# Reshaping a nanobody against a DUF4325 protein

The target is a DUF4325 domain-containing protein from an Oxalobacteraceae bacterium: MKPSLRTPNEIGIRFLGSRDRARELRHQVEKMLAESGEVTLDFSDIQVGQSFVDELVGVLLLVRGPGVLEQLIFKSCAPNVRAAIEFVVADRYDEYVRTRAH

The starting binder is a nanobody: QVQLQESGGGLVQAGGSLRLSCAVSGSDYKIIPTDWYRQAPGKQRELVASLSSSGNTDYADSVKGRFTITRDNAKNTVYLQMNSLKPEDTAVYYCHAVTRYFATRITFNHYWGQGTQVTVSS

Predicted starting complex, target first:
Amino acid sequence: MKPSLRTPNEIGIRFLGSRDRARELRHQVEKMLAESGEVTLDFSDIQVGQSFVDELVGVLLLVRGPGVLEQLIFKSCAPNVRAAIEFVVADRYDEYVRTRAH
Amino acid sequence: QVQLQESGGGLVQAGGSLRLSCAVSGSDYKIIPTDWYRQAPGKQRELVASLSSSGNTDYADSVKGRFTITRDNAKNTVYLQMNSLKPEDTAVYYCHAVTRYFATRITFNHYWGQGTQVTVSS
């Protein structure tokens, strides 16, 4: 039986920040989480805006809950990318809590 | 490591007011999101009011307009002002705080106080 090779549970974020592309990547992340339980997001070669990060990470937080973030590894984040992730996570966490209050 | 201590509970007549305090320690200079929950006998703990690190507030529908959450950063203390109290507000009130740590992962740490009893008589 031939051994199967798997790509690493790592996804390269290499696109300029459209929400449509971020949504496609978010769906890919959801599939990878179901298969392996952990995903690495590599930001090493990209320009990202806050809206891209929100669609990729923020919506995932809202749909799956904040615990999903412990299954994500954020690799190669430049200071501006790190700041965008922190802002998005804070904002969507607050929204998540609010929706549970009603 | 964060520690929370509630105070200000007690017995009050319907229509009265109380102010609960939550002293937050172990959090150096960091403003952290802080919430109030309550649990009546035989019921599940429910979110009452939330206060984000940026100062945004939200309230459960059952207390909106009557309860106000505020923060005194100098005292590192969060307050819940409870006005127009009803017997239905009788519960143990818990302060809750959440910290985030972002290294290569983002983790959430949850901290709870021991609770303070609020009893509203008719």
């Amino acid at each position: 039986m031939k051994p199967s090779l798997r790509t690493p549970n790592e996804i390269g974020i290499r696109f300029l920040g459209s929400r449509d592309r971020a949504r496609e990547l978010r769906h890919q992340v959801e599939k990878m989480l179901a298969e392996s339980g952990e995903v690495t997001l590599d930001f090493s070669d990209i320009q990202v805006g806050q809206s891209f990060v929100d669609e990729l990470v923020g919506v995932l937080l809202l749909v799956r809950g904040p615990g999903v973030l412990e299954q994500l590894i954020f690799k190669s984040c430049a200071p501006n990318v790190r700041a965008a992730i922190e802002f998005v996570v804070a904002d969507r966490y607050d929204e998540y809590v609010r929706t549970r209050a009603h | 490591q964060v520690q929370l201590q509630e105070s200000g509970g007690g017995l009050v007549q319907a229509g009265g007011s109380l102010r609960l305090s939550c002293a937050v320690s172990g959090s150096d200079y960091k403003i952290i999101p802080t919430d109030w929950y309550r649990q009546a006998p035989g019921k599940q703990r429910e979110l009452v009011a939330s206060l984000s690190s940026s100062g945004n507030t939200d309230y459960a529908d059952s207390v909106k307009g009557r309860f106000t959450i505020t923060r005194d950063n100098a005292k590192n203390t969060v307050y819940l002002q409870m006005n127009s109290l009803k017997p239905e507000d009788t519960a143990v009130y818990y302060c809750h705080a959440v910290t985030r740590y972002f290294a290569t992962r983002i983790t959430f740490n949850h901290y709870w106080g021991q609770g303070t009893q609020v009893t509203v008589s008719s």

The site is mostly helical, with a strand at target Leu72, Ile73 and Phe74. The nanobody's third binding loop, CDR3, makes most of the starting contacts, meeting both hydrophobic and charged side chains.

All structures and binding outcomes here come from computation, not from measurement. Residues are numbered sequentially along each chain, without an antibody numbering scheme. Each round makes substitutions in the best nanobody so far, called the template, and is judged against it.

## Round 1: What do Ala103Gly and Thr104Asp do?

Prediction: Computed affinity falls sharply, so the template stays. Binder Ala103 and Thr104 use their backbones to hydrogen-bond with target Arg82 and Phe74, respectively, but the variant cannot be placed reliably. Glycine may make this stretch too flexible, though the pair does not isolate that effect.

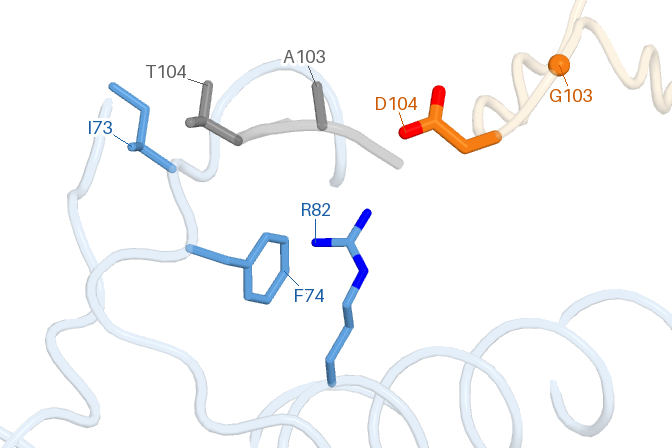
Ala103Gly and Thr104Asp overlaid on the template's pose, with old side chains gray, new ones orange, and target Ile73, Phe74 and Arg82 blue. Dashes in these pictures mark polar contacts in a single prediction; a bond that most other predictions lack is treated as absent in the text.

## Round 2: How do Arg100Tyr and Phe102Tyr fare?

Prediction: The variant is expected to be a far weaker binder. In the template, Arg100 touches target Ala90, while Phe102 nestles among target Phe74, Arg82, Ile85 and Glu86. With the tyrosines, no dependable arrangement emerges. Burying a hydroxyl at 102 could be costly, but either substitution may be responsible.

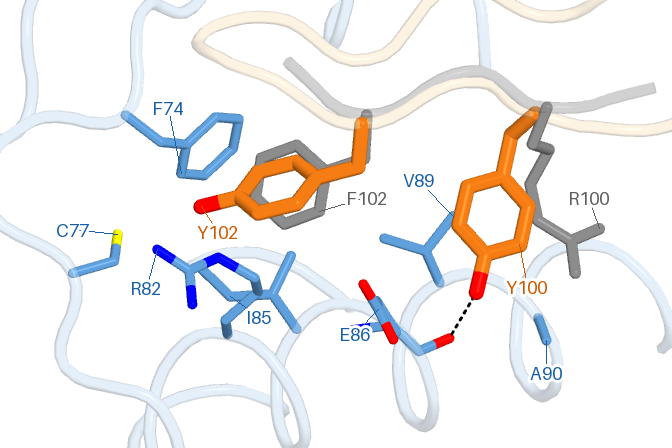
Arg100Tyr and Phe102Tyr near target Phe74, Arg82, Glu86 and Ala90.

## Round 3: What follows from Val98Leu and Thr104Met?

Prediction: Modelled binding is greatly reduced. Binder Val98 normally rests against target Tyr93, and Thr104 pairs with the backbone of target Phe74. Both replacements are longer and lose the branching near the backbone that favors extended strands. The variant's placement is uncertain, leaving the cause open.

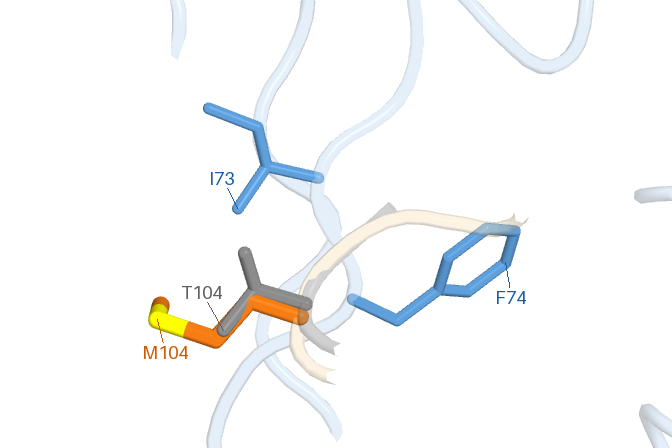
Thr104Met beside target Ile73 and Phe74.

## Round 4: What happens with Phe102Asp and Arg105Ser?

Prediction: Expected affinity falls steeply, and no convincing complex forms. Binder Phe102 loses its ring, and serine is probably too short to replace Arg105, which forms a salt bridge with target Glu38, hydrogen-bonds to the Glu70 backbone and lies against Ile73. Either loss could matter.

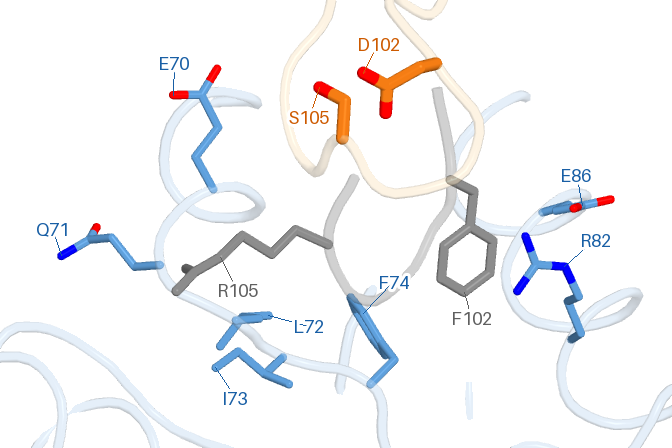
Phe102Asp and Arg105Ser overlaid on the template's pose near target Glu70, Ile73, Phe74 and Arg82.

## Round 5: How do Phe102Trp and Ile106Trp affect binding?

Prediction: The pair is expected to reduce affinity. Binder Trp102 keeps the phenylalanine's contacts and adds target Cys77. Trp106 retains target Leu69, Phe74 and Val89 while reaching Ile85 and Glu86, and binder Phe108 gains a backbone hydrogen bond to target Glu70. These additions do not explain the decline, although two bulky rings may crowd the same patch.

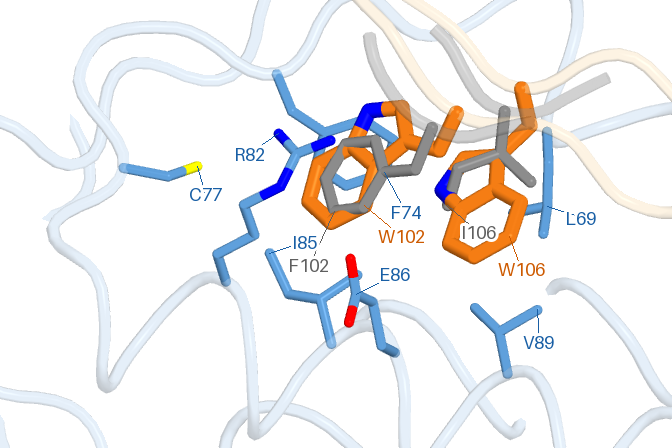
Phe102Trp and Ile106Trp among target Leu69, Phe74, Cys77 and Ile85.

## Round 6: What comes of Arg100Asp and Phe102Glu?

Prediction: A much weaker binder is expected. The template's contacts with target Ala90 and the hollow beside Phe74 give way to an unresolved interface. Both new carboxylates would sit near target Glu86, so repulsion may compound the loss of aromatic packing.

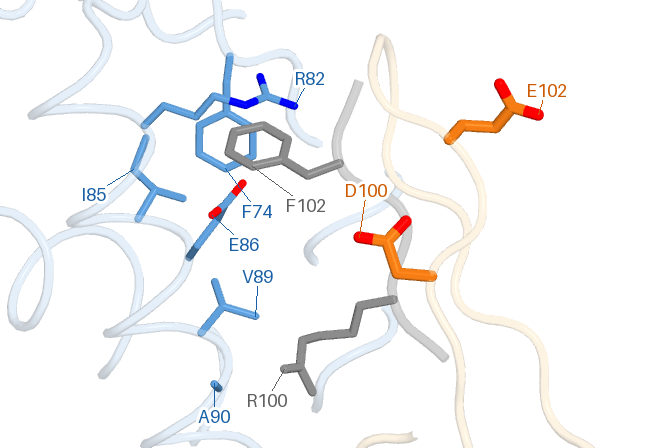
Arg100Asp and Phe102Glu overlaid on the template's pose near target Phe74, Glu86 and Ala90.

## Round 7: What do Ser50Thr and Arg100His change?

Prediction: Modelled binding is essentially unchanged, and the template stays. Binder Thr50 settles against target Val97, which serine only grazes. His100 keeps target Ala90, adds Val89 and hydrogen-bonds to Glu86. Binder Ser53 also gains hydrogen bonds to target Asp94. The new polar contacts may only repay the cost of displacing water.

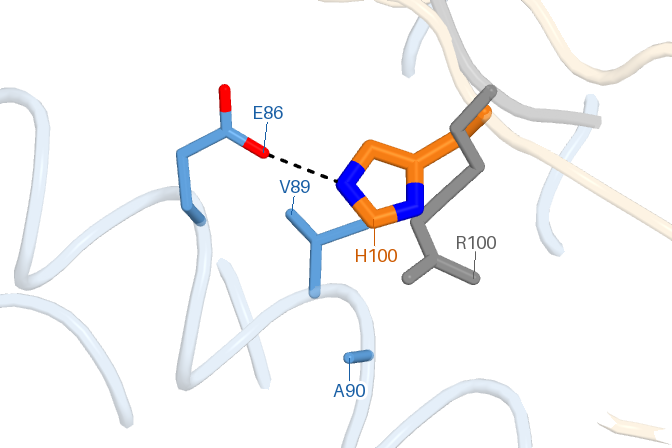
Arg100His beside target Glu86, Val89 and Ala90.

## Round 8: How do Asp58Glu and Arg105Pro fare?

Prediction: Computed affinity falls a long way. Binder Asp58 ordinarily lies against target Arg98, but this variant finds no trustworthy fit. Glutamate preserves the charge at 58, whereas proline removes the side chain that pairs with target Glu38 and constrains the backbone. Proline is the likelier cause, though it is not tested alone.

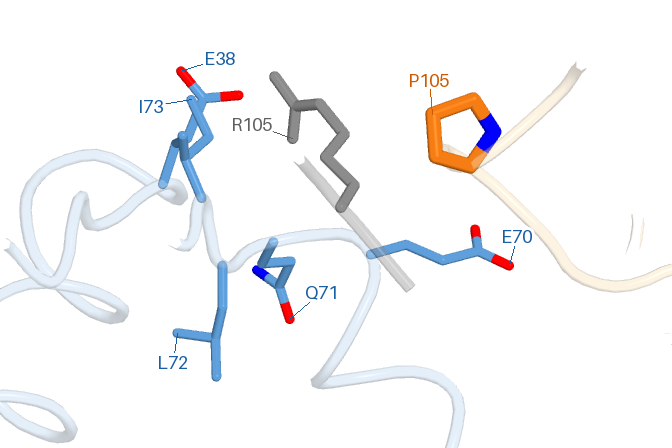
Arg105Pro overlaid on the template's pose near target Glu38, Glu70 and Ile73.

## Round 9: What happens with Arg100Lys and Phe108Val?

Prediction: This design is expected to be a weaker binder. Binder Phe108 spans target Pro66, Leu69, Val89 and Tyr93, while valine reaches only Tyr93. Lysine at 100 trades target Ala90 for Val89 and Tyr93. Poorer coverage of the hydrophobic patch plausibly contributes.

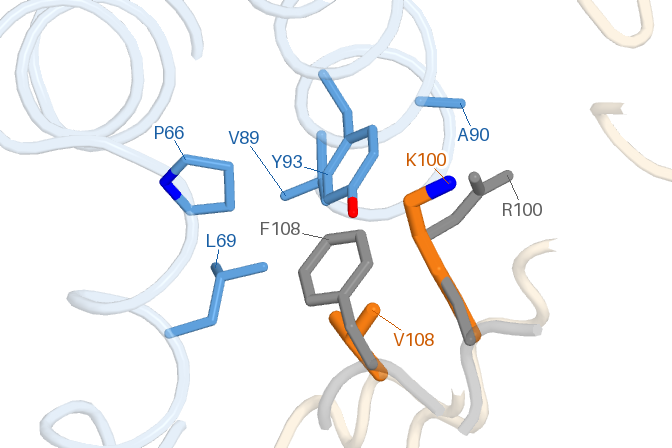
Arg100Lys and Phe108Val with target Pro66, Leu69, Val89 and Tyr93.

## Round 10: What follows from Asp58His and Thr104Asp?

Prediction: Computed affinity rises, and this variant becomes the template. Binder His58 still lies against target Arg98, and Asp104 keeps the backbone pairing with target Phe74, so the contacts do not explain the gain. Thr104Asp also appears in round 1, and its acceptance here points toward Ala103Gly as the problem there.

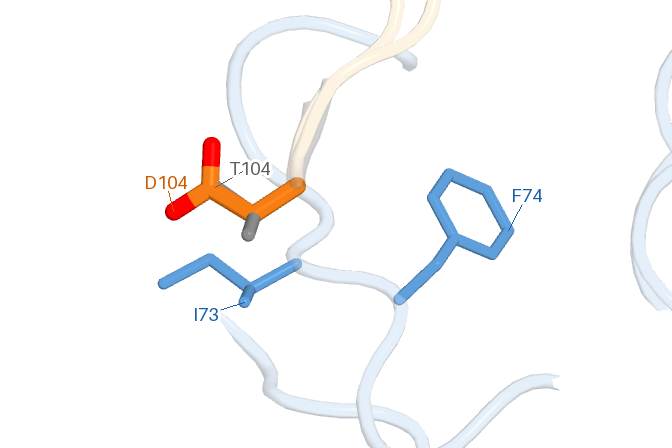
Thr104Asp beside target Ile73 and Phe74.

## Round 11: What do Arg100Lys and Ala103Ile do?

Prediction: Modelled binding is reduced. Binder position 100 exchanges its contact with target Ala90 for a hydrogen bond to the Glu86 backbone. Ile103 preserves the backbone bond to target Arg82, but its extra bulk finds no packing partner. Both lysine variants fare worse, yet each carries a second substitution.

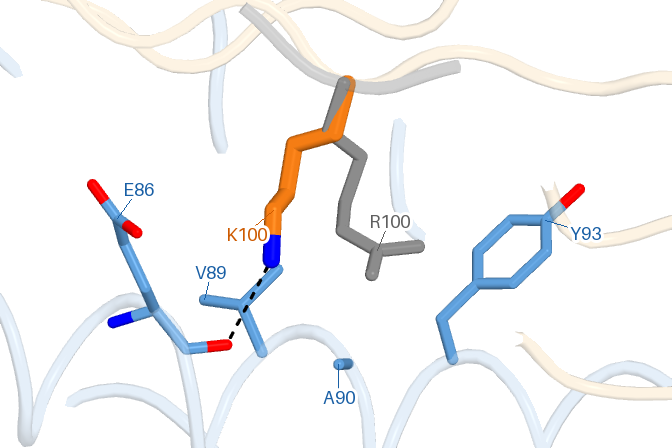
Arg100Lys near target Glu86, Val89, Ala90 and Tyr93.

## Round 12: How do Pro33Arg and Ile106Val affect binding?

Prediction: The pair is expected to enhance affinity, and both substitutions enter the template. In the binder's first loop, CDR1, Pro33 makes no lasting contact. Arginine there lies along target Tyr93 and Val97 and forms a salt bridge with Asp94. Binder Val106 keeps target Leu69 and Phe74 but gives up Val89.

Elsewhere, binder Ile32 gains target Ala90 and Tyr93, binder Arg100 moves from Ala90 to Glu86, and binder Leu47 loses target Ala101. Recruiting CDR1 is an attractive explanation, though valine's share is unknown.

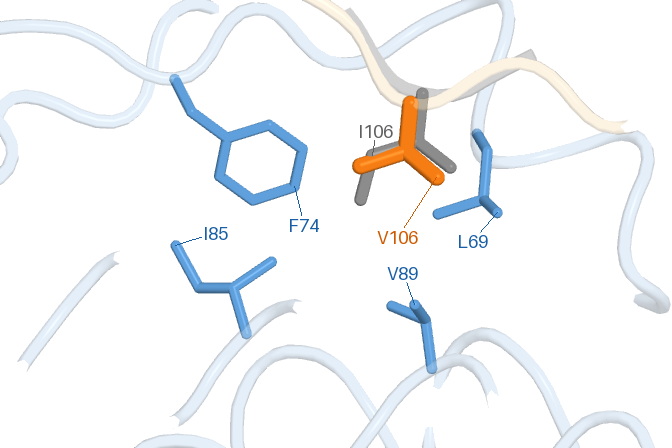
Ile106Val among target Leu69, Phe74, Ile85 and Val89.

## Round 13: What comes of Arg33Lys and Phe102Ala?

Prediction: Expected affinity falls sharply, leaving no reliable bound structure. Lysine keeps the positive charge that binder Arg33 offers target Asp94, but lacks arginine's flat tip. Alanine removes the ring that fits beside target Phe74 and Ile85, a more drastic change and perhaps the costlier one.

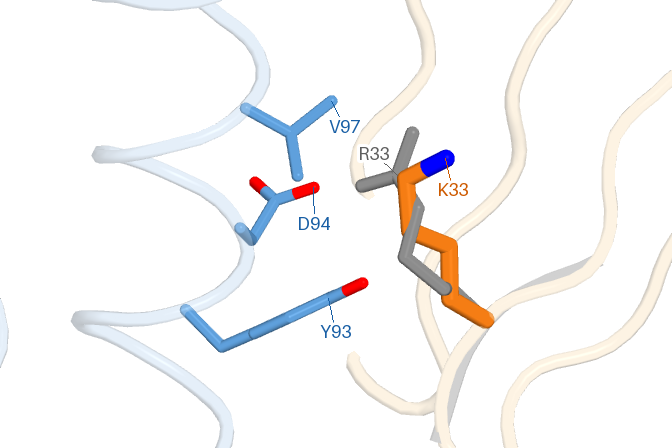
Arg33Lys overlaid on the template's pose near target Tyr93, Asp94 and Val97.

## Round 14: What do Ile32Met and Asp104His change?

Prediction: A weaker binder is expected. Binder Met32 touches target Ala90 and Tyr93, just as isoleucine does. His104 maintains the backbone bond with target Phe74 but loses the Ile73 contact that Asp104 makes in the current template. That loss, or methionine's greater flexibility, may contribute.

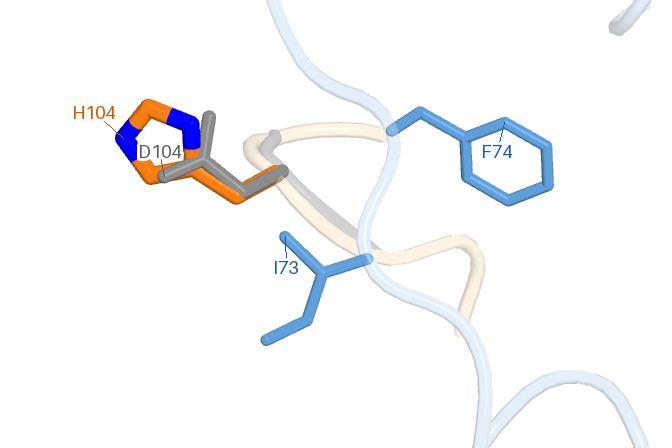
Asp104His beside target Ile73 and Phe74.

## Round 15: How do Val106Tyr and His110Trp fare?

Prediction: Computed binding is greatly reduced, and the nanobody shifts. Binder Tyr106 leaves target Leu69 for Arg82, Ile85 and Glu86, and pairs with the Phe74 backbone. Where binder His110 only brushes target Tyr93, tryptophan covers Pro66, Gly67, Glu70 and Tyr93.

Meanwhile, binder Ile32 loses its packing, Arg33 loses target Val97, and Arg105 approaches the similarly charged target Lys75. The new rings appear to claim surfaces used by binder Phe102 and Phe108, disturbing the wider fit.

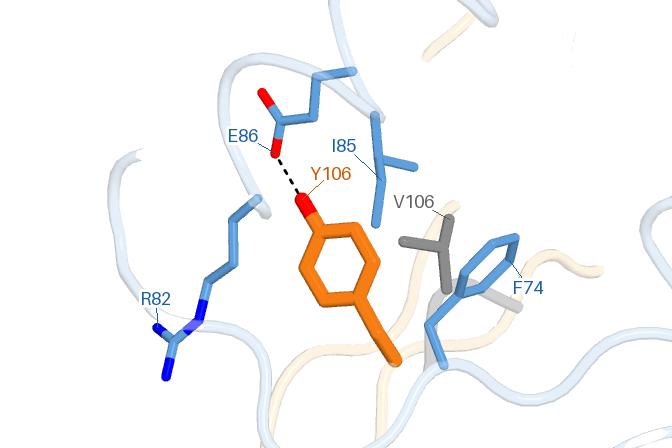
Val106Tyr near target Phe74, Arg82, Ile85 and Glu86, with the template overlaid on the variant's pose.

## Round 16: What happens with Ser52Arg and Phe108Asn?

Prediction: These substitutions are expected to reduce affinity severely. Binder Ser52 only skims target Asp94, and arginine could in principle pair with it, but no credible complex appears. Small, polar asparagine is probably a poor replacement for binder Phe108 on the patch around target Leu69 and Val89.

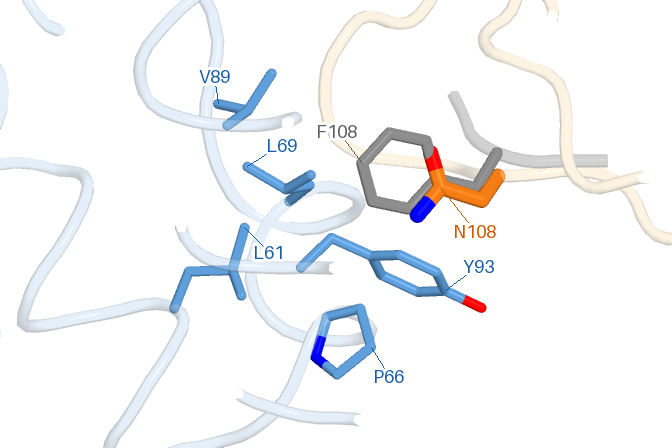
Phe108Asn overlaid on the template's pose near target Pro66, Leu69, Val89 and Tyr93.

## Round 17: What follows from Asp104Tyr and Arg105Leu?

Prediction: Modelled affinity falls steeply. In the template these residues follow the target strand at Ile73 and Phe74, whereas the variant has no well-defined position. Leucine cannot reproduce arginine's bonds to target Glu38 and Glu70, and tyrosine's bulk may also interfere.

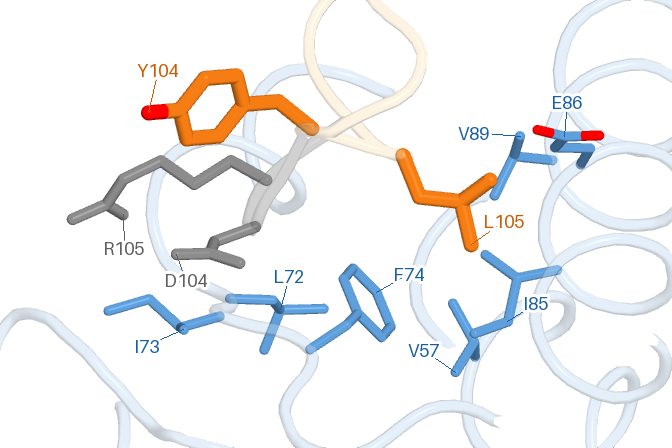
Asp104Tyr and Arg105Leu overlaid on the template's pose near target Leu72, Ile73 and Phe74.

## Round 18: What do Val98Thr and Arg100Met do?

Prediction: Computed binding is improved, and both substitutions are kept. Binder Thr98 retains valine's contact with target Tyr93. Met100 gives up arginine's salt bridge and hydrogen bond to target Glu86, lying against Glu86 and Val89, while binder Lys30 takes over the salt bridge. This division of packing and charge pairing may suit the helix, although threonine could also contribute.

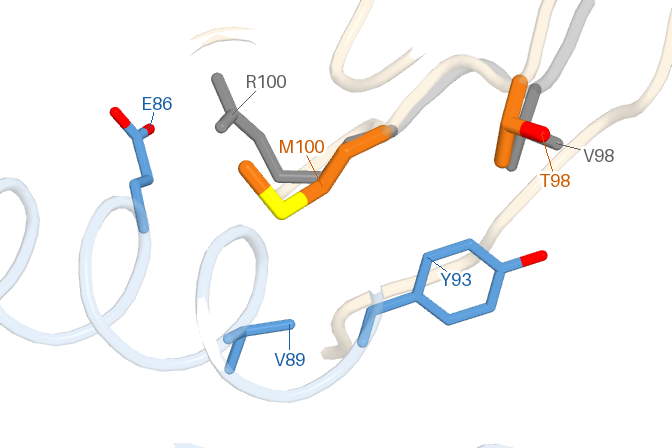
Val98Thr and Arg100Met with target Glu86, Val89 and Tyr93.

## The resulting design

The round 18 design is the best overall and is expected to be a far stronger binder than the start. It carries Pro33Arg, Asp58His, Val98Thr, Arg100Met, Thr104Asp and Ile106Val, and its interface is predicted with confidence.

Its sequence is: QVQLQESGGGLVQAGGSLRLSCAVSGSDYKIIRTDWYRQAPGKQRELVASLSSSGNTHYADSVKGRFTITRDNAKNTVYLQMNSLKPEDTAVYYCHATTMYFADRVTFNHYWGQGTQVTVSS

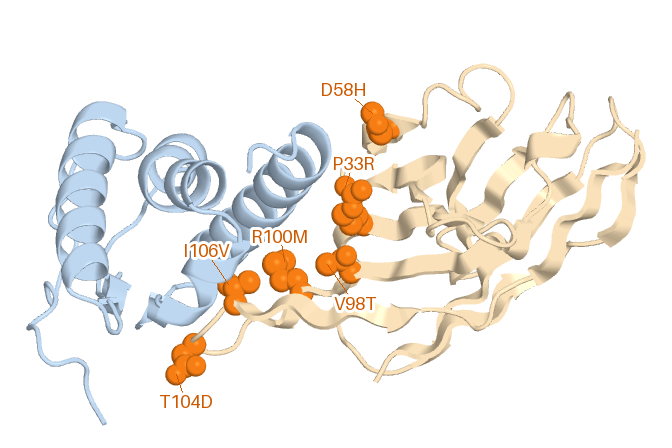
The final complex, with the target pale blue, the binder pale orange and side chains that differ from the start as orange spheres.

## What this target wants from a binder

The predictions favor a CDR3 with phenylalanine at 102, beside target Phe74 and Ile85, and at 108, across target Pro66, Leu69, Val89 and Tyr93. Between them, binder Ala103 and Asp104 supply backbone hydrogen bonds, Arg105 pairs with target Glu38, and a compact aliphatic residue suits 106.

Around this core, the favored design sets binder Ile32 and Arg33 against target Tyr93, with salt bridges from Arg33 to target Asp94 and from Lys30 to target Glu86. It also places a flexible, nonpolar side chain at 100, a small one at 98 and histidine at 58.

The predictions discourage replacing binder Phe102 or Arg105, shrinking Phe108, putting large rings at 106, or introducing glycine at 103. Because substitutions come in pairs, these preferences remain inferences. Added contacts alone do not ensure higher predicted affinity, and the gains here all come with the core left in place.